# Interface mutations in a nanobody directed at a VRR-NUC domain-containing protein

The target is a VRR-NUC domain-containing protein from unclassified Caudoviricetes.

Target sequence: MASGKEGKIQKECLEAGKKHPEVAWLDRSNSGKVRVRGGFLQLHEIGTPDLIGYTIDARVILIEIKDEDKYAKKNHSMSNEQIERLLDGKKRGAIAGCVCSVEQMYRVFNGEHVGLDDLTL

Starting nanobody (VHH), numbered sequentially along the chain: QVQLQESGGGLVQPGSSLRLSCAASGFGFEYYNMHWVRQAPGKGPEWVSSISFDGSTTNYATSVKGRFSISRDNPSKTLYLQMNSLRPEDSAVYYCARLGLGSTSGGSVNFSYRGQGTQVTVSS

Folding the sequences together gives this model.
């Protein structure tokens, strides 16, 4: 679940990404757990990025969102599963990155390796 | 349809200045990093300068740093290159260029989208 500050950044990034004329679809993955009787239901595979979508040319978009404090930490506070999903996606041609602002997301859309450099696995 | 139209080239003496313009249409110009690339006769293309989508970051090839200035005006969808202290070795066809969404040059000058170019000739 996103924090309040992280949730605001996620909302801003989603709204800004939808305005991009070559983004055909972008939405929140809702990748957390929901409480059910007897425990929790996992809504998506562990490591699923916060924003998922595709371009008008059917290229996959994968964006992990962090607040500024988390972003400043080792590996931008990403789990190994989050890192592996983004790196594998990027290797296969997806538009992928870990960001803490709309500006950084647009840099990812311009091909920059935002949040994917200097990772320690 | 992506369209890029360069203008402002000409024949000038060494030490002169020129301002190149690039009119963009058919895409969301304000979402893309933009680039200038030049190609002299008999040589491969050479990256000259880049500017980020919002104009906040600029980069220059060592050969032009301090002499050339890239800028953009997003409302008018126009990219500029101010070229000062021109030298004979700056003579080339200059192209404005864009990459595809989510792409980088990767050190290459093979840009997917560029215009027809504008000729700059600096001769003594």
């Amino acid at each position: 679940m996103a924090s309040g500050k992280e949730g605001k950044i996620q909302k801003e990034c989603l709204e800004a990404g939808k305005k991009h004329p070559e983004v055909a679809w972008l939405d929140r993955s809702n990748s957390g757990k929901v409480r059910v009787r007897g425990g929790f239901l996992q809504l998506h595979e562990i490591g699923t990025p916060d924003l998922i979508g595709y371009t008008i040319d059917a290229r996959v978009i994968l964006i992990e969102i962090k607040d500024e404090d988390k972003y400043a930490k080792k590996n931008h506070s990403m789990s190994n599963e989050q890192i592996e999903r983004l790196l594998d996606g990027k290797k296969r041609g997806a538009i992928a990155g870990c960001v803490c602002s709309v500006e950084q997301m647009y840099r990812v859309f311009n091909g920059e390796h935002v949040g994917l450099d200097d990772l320690t696995l | 349809q992506v369209q890029l139209q360069e203008s402002g080239g000409g024949l000038v003496q060494p030490g002169s200045s020129l301002r190149l313009s690039c009119a963009a249409s058919g895409f969301g110009f304000e979402y893309y990093n933009m680039h200038w690339v030049r190609q002299a006769p008999g040589k491969g293309p050479e990256w000259v300068s880049s500017i980020s989508f919002d104009g906040s970051t600029t980069n220059y090839a060592t050969s032009v740093k301090g002499r050339f200035s890239i800028s953009r005006d997003n409302p008018s969808k126009t990219l500029y290159l101010q070229m000062n202290s021109l030298r004979p070795e700056d003579s080339a066809v200059y192209y404005c260029a864009r990459l595809g969404l989510g792409s980088t040059s990767g050190g290459s000058v093979n840009f997917s989208y560029r215009g027809q170019g504008t000729q700059v000739t600096v001769s003594s």

All structures are computer models, and every effect on binding is predicted from those models rather than measured.

## CDR1 and CDR3 around the target's His20

The first mutation, p.Tyr31Gln, is predicted to make the nanobody a looser binder than the starting design. In CDR1, Tyr31 lies against the target's His20, Pro21 and Tyr106, hydrogen-bonds to the backbone of Lys19, and bonds to Asn110 through its own backbone. The mutant cannot be placed reliably on the target. Glutamine can still form hydrogen bonds, so the missing ring surface is the likelier cause.

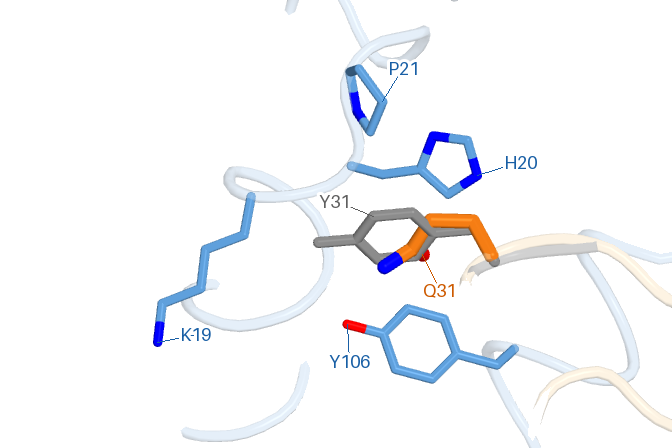
The p.Tyr31Gln mutant laid onto the earlier pose, with the old side chain in gray, the new one in orange, and target Lys19, His20, Pro21 and Tyr106 in blue. Dashes in these pictures mark polar contacts in a single prediction; the description keeps to bonds found in a majority of the models.

As a result of p.Leu101Glu, predicted affinity is lost, and the starting design remains the current lead. Leu101 of CDR3 nestles among the target's His20, Glu22, Thr55, Ile95 and Phe109, with its backbone hydrogen-bonded to Arg59. No dependable complex emerges for the mutant, plausibly because a carboxylate would have to shed water in a partly hydrophobic pocket beside the acidic Glu22.

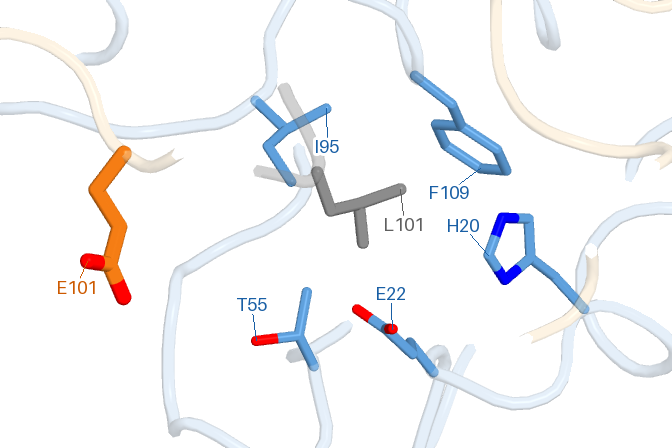
The p.Leu101Glu mutant on the earlier pose, among target His20, Glu22, Thr55, Ile95 and Phe109.

In terms of modelled binding, p.Tyr32Phe makes the nanobody superior to the current lead, and it is carried forward. Tyr32 of CDR1 rests on the target's His20 and hydrogen-bonds to Glu22, whereas phenylalanine gives up that bond and packs against both residues. The binder's Ser103 also gains a hydrogen bond to target Arg59. The hydroxyl thus appears dispensable, perhaps because its bond does little more than replace one with water.

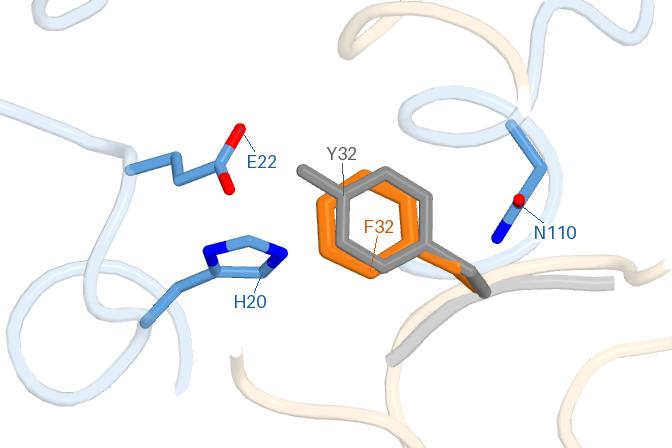
The p.Tyr32Phe site with target His20, Glu22 and Asn110.

## Contacts along the target's Tyr106 helix

The p.Gly102Thr mutant is expected to associate far less readily than the current lead. Gly102 of CDR3 forms a main-chain hydrogen bond with the backbone of target Phe109, and with threonine the model finds no trustworthy binding mode. So close an approach probably leaves little room for a branched side chain, or needs a loop conformation that only glycine adopts easily.

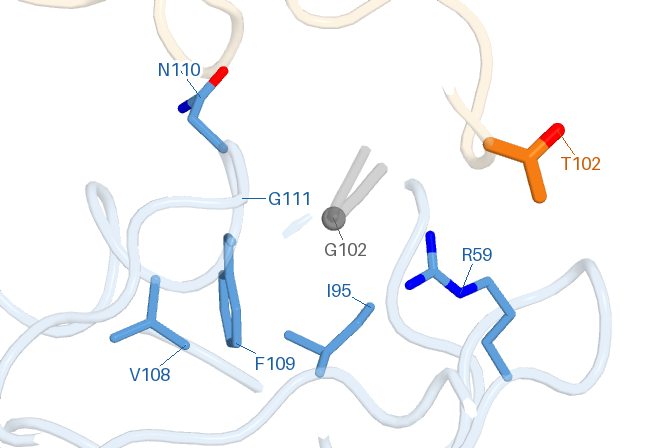
The p.Gly102Thr mutant on the earlier pose, with target Arg59, Ile95 and Val108 to Gly111.

Introducing p.Phe53Gln is predicted to lower binding sharply. Phe53 of CDR2 leans on the target's Tyr106, while the placement of the mutant is uncertain. A flexible, polar amide is presumably a poor substitute for a ring that covers this aromatic patch of the helix.

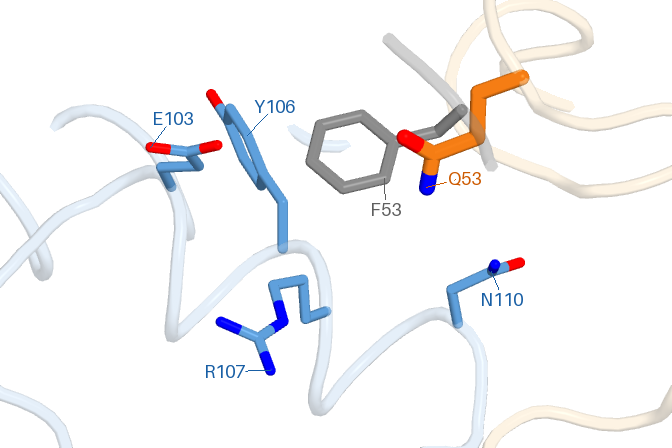
The p.Phe53Gln site with target Glu103, Tyr106, Arg107 and Asn110.

According to the models, p.Tyr31Thr makes the nanobody a much looser binder. In the current lead, Tyr31 spans the target's His20, Pro21 and Tyr106 and keeps its backbone bond to Asn110. The mutant has no well-defined complex. Threonine retains a hydroxyl but seems too short to reach both the target's loop and its helix.

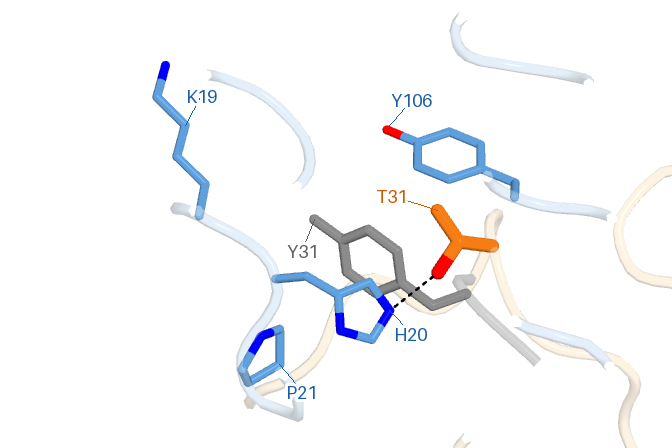
The p.Tyr31Thr site with target Lys19, His20, Pro21 and Tyr106.

With p.Thr104Pro, computed affinity is neither appreciably gained nor lost, and the current lead is retained. Thr104 of CDR3 sits against target Gly111, which proline only grazes. The binder's Leu101 also loses contact with target His20, and Ser103 loses its bond to target Arg59. The contacts do not explain why these losses cost so little.

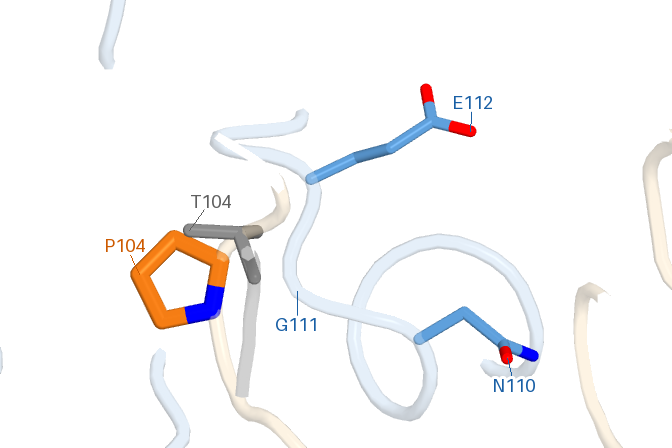
The p.Thr104Pro site with target Asn110, Gly111 and Glu112.

For predicted binding, p.Tyr31His leaves the nanobody far inferior to the current lead. The packing of Tyr31 on the target's His20, Pro21 and Tyr106 gives way to an unreliable model of the complex. Histidine is aromatic but smaller and more polar. Taken with glutamine and threonine, it suggests that the position needs a large, mostly nonpolar ring.

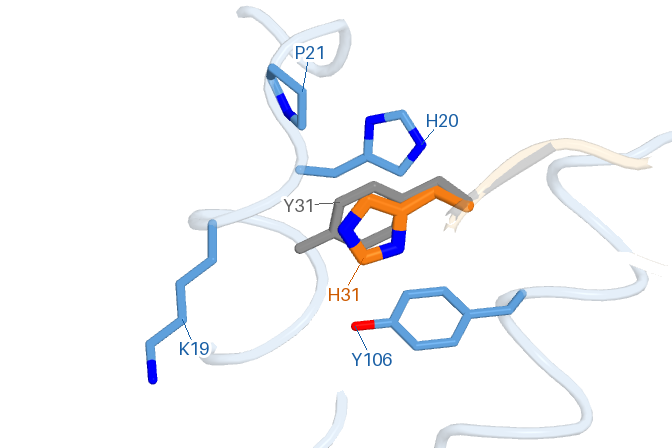
The p.Tyr31His mutant on the earlier pose, with target Lys19, His20, Pro21 and Tyr106.

## Around the target's Glu22 and Arg59

The p.Arg98Gly mutant is predicted to associate much less readily than the current lead. Arg98, at the base of CDR3, forms a salt bridge with target Glu22, and without it the nanobody finds no convincing position. Loss of the charge pair is the simplest explanation, although glycine may also make the loop too mobile.

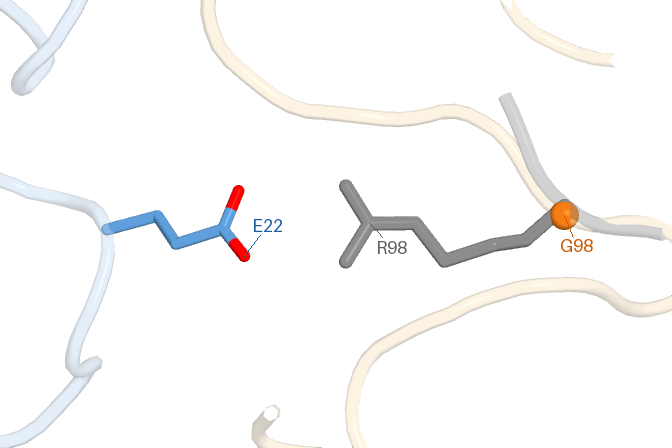
The p.Arg98Gly mutant on the earlier pose, opposite target Glu22.

Introducing p.Ser103Val is expected to lower binding greatly. Ser103 of CDR3 hydrogen-bonds to the target's Arg59, while the mutant's contacts cannot be assigned with confidence. Valine has no side-chain acceptor for the guanidinium group, and its branched, nonpolar shape may fit poorly in this polar spot.

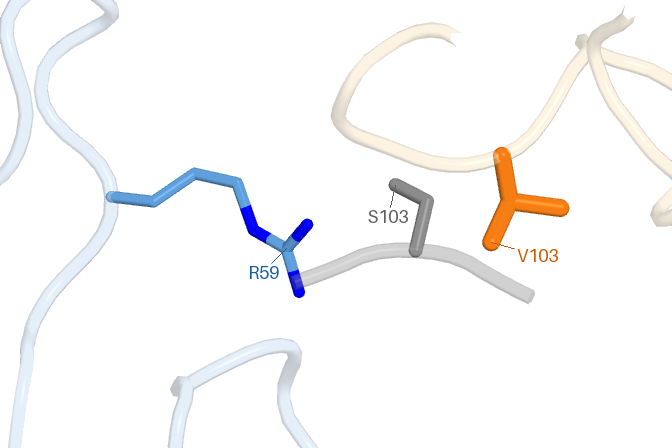
The p.Ser103Val mutant on the earlier pose, beside target Arg59.

The p.Phe32Thr mutation yields what is computed to be a far looser binder. The binder's Phe32 covers target His20 and Glu22, and no credible complex is obtained with threonine. Since both tyrosine and phenylalanine support an interface here, the ring appears to be the feature that matters.

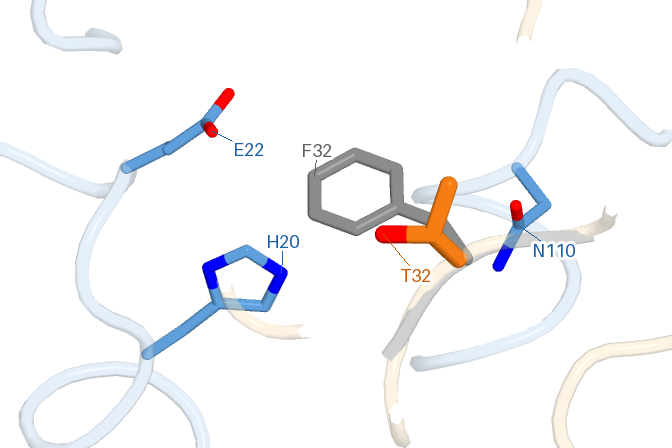
The p.Phe32Thr mutant on the earlier pose, with target His20, Glu22 and Asn110.

As a result of p.Ser103Asp, predicted affinity is gained, and this mutant becomes the current lead. The serine's hydrogen bond to target Arg59 turns into a salt bridge, while the binder's Thr104 no longer packs against target Gly111. The charge pair seems to outweigh that loss. The order of aspartate above serine above valine follows how well each side chain complements an arginine.

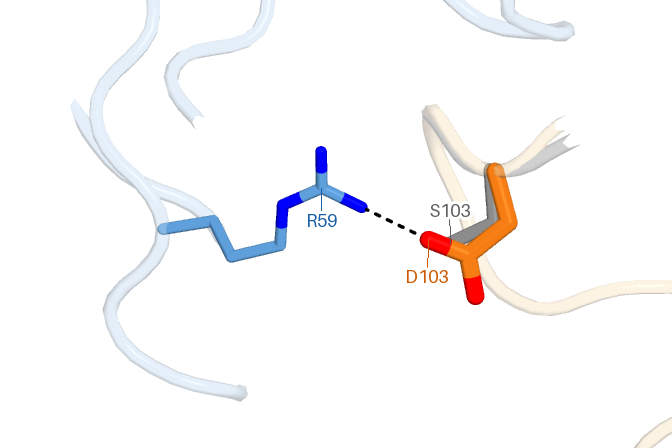
The p.Ser103Asp site with target Arg59.

## CDR3 at the target's Ile95 and Phe109

In terms of modelled binding, p.Gly102Tyr makes the nanobody greatly inferior to the current lead. The binder's Gly102 pairs backbone to backbone with target Phe109, and the tyrosine mutant cannot be positioned with any certainty. Threonine and tyrosine differ widely in size yet fare alike, which suggests little tolerance for a side chain here.

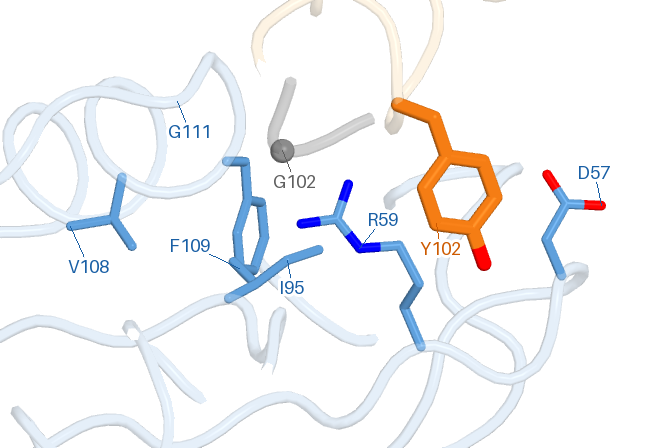
The p.Gly102Tyr mutant on the earlier pose, with target Asp57, Arg59, Ile95, Val108, Phe109 and Gly111.

The p.Leu101His mutant is expected to associate far less readily than the current lead. The binder's leucine fills the pocket formed by target His20, Glu22, Thr55, Ile95 and Phe109, whereas histidine leaves the binding mode unresolved. As with glutamate, a more polar group seems unable to replace an aliphatic one, and the flat imidazole may also be a poor match in shape.

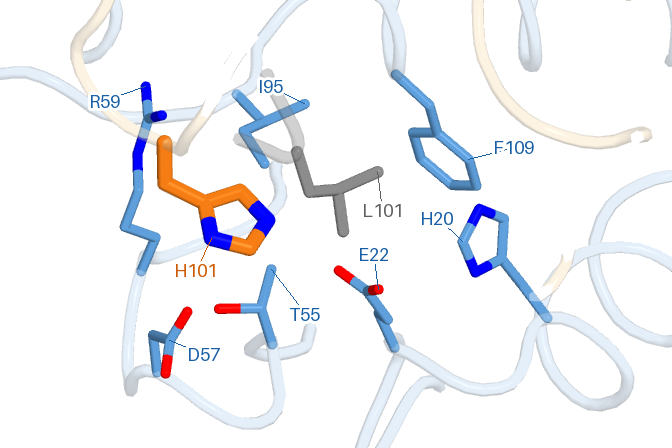
The p.Leu101His mutant on the earlier pose, with target His20, Glu22, Thr55, Asp57, Arg59, Ile95 and Phe109.

## The periphery of the interface

Introducing p.Val109Thr is predicted to raise binding, and the mutation is kept in the current lead. At this CDR3 position of the binder, neither valine nor threonine touches the target consistently, so the contacts do not account for the gain. An indirect effect on the shape or solvation of the loop is possible.

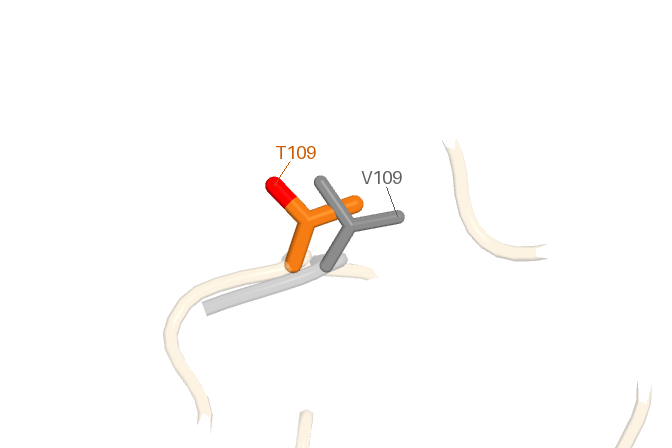
The p.Val109Thr site, with no target residue near enough to be drawn.

By prediction, p.Gly28Arg makes the nanobody a much looser binder than the current lead. Gly28 of CDR1 just brushes target Pro21, and arginine instead makes glancing contact with Tyr106. The binder's Tyr31 loses its packing on target His20 and Pro21, and Phe32 loses its packing on Glu22. Target Glu22 gains a hydrogen bond from the backbone of the binder's Leu101 and a contact with its Tyr113, but these apparently fail to compensate for the unseated CDR1 rings.

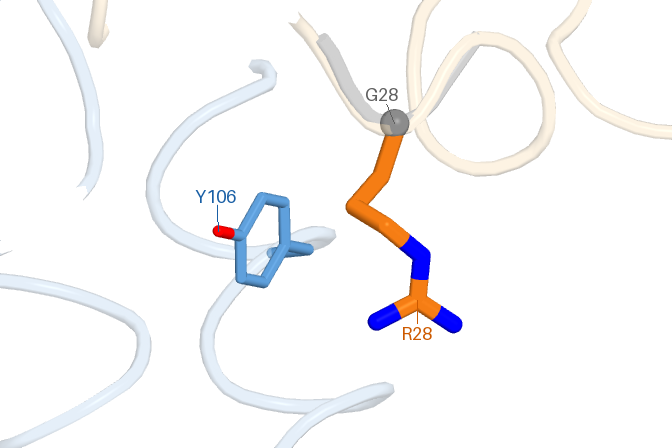
The p.Gly28Arg site with target Tyr106, the earlier binder laid onto the new pose.

As a result of p.Gly28Tyr, much predicted affinity is lost. The binder's glycine has only marginal contact with target Pro21, and the mutant gives no reliable complex. Because arginine and tyrosine are both costly, glycine probably serves the shape of CDR1 or leaves clearance that a bulky residue removes.

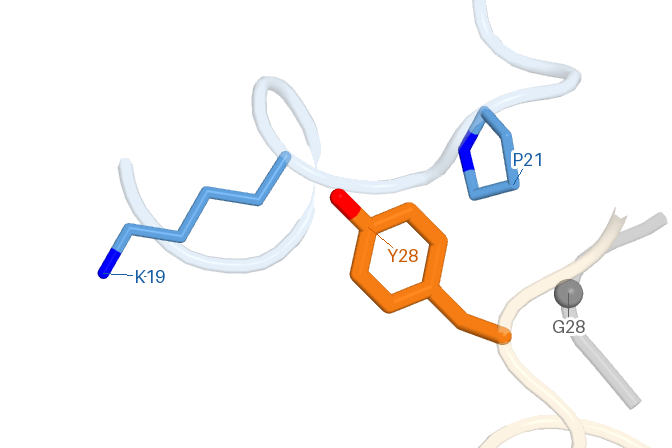
The p.Gly28Tyr site with target Lys19 and Pro21.

## The interface as a whole

The highest-ranked design combines p.Tyr32Phe + p.Ser103Asp + p.Val109Thr. It is predicted to bind far better than the starting nanobody, and its interface is modelled with confidence.

Final sequence: QVQLQESGGGLVQPGSSLRLSCAASGFGFEYFNMHWVRQAPGKGPEWVSSISFDGSTTNYATSVKGRFSISRDNPSKTLYLQMNSLRPEDSAVYYCARLGLGDTSGGSTNFSYRGQGTQVTVSS

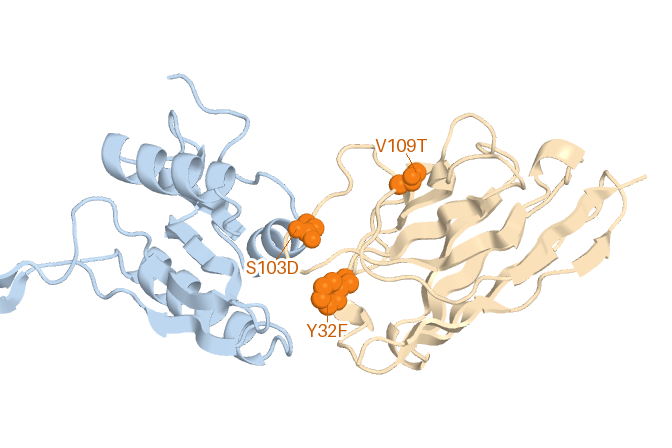
The final complex, with the target in pale blue, the binder in pale orange, and the side chains that differ from the start as orange spheres.

The predictions favor a binder that presents three aromatic rings: Tyr31 across the target's His20, Pro21 and Tyr106, Phe32 on His20 and Glu22, and Phe53 on Tyr106. In CDR3 they favor the aliphatic Leu101 in the pocket lined by target Ile95 and Phe109, followed by Gly102, whose backbone bonds to target Arg59 and Phe109 in the final model. Two complementary charges complete the arrangement, with the binder's Arg98 facing target Glu22 and its Asp103 facing target Arg59.

Elsewhere in the binder, threonine is preferred to valine at position 109, for reasons that remain unclear, and position 104 tolerates proline. Asn33 contacts target Asn110, and Asp54 lies near the like-charged target Glu103, but neither is varied, so their contributions are untested.

The predictions argue against replacing the binder's three rings with smaller polar groups, placing polarity or charge at position 101, removing the arginine at 98, putting a nonpolar side chain such as valine at 103, or adding bulk at Gly28 or Gly102.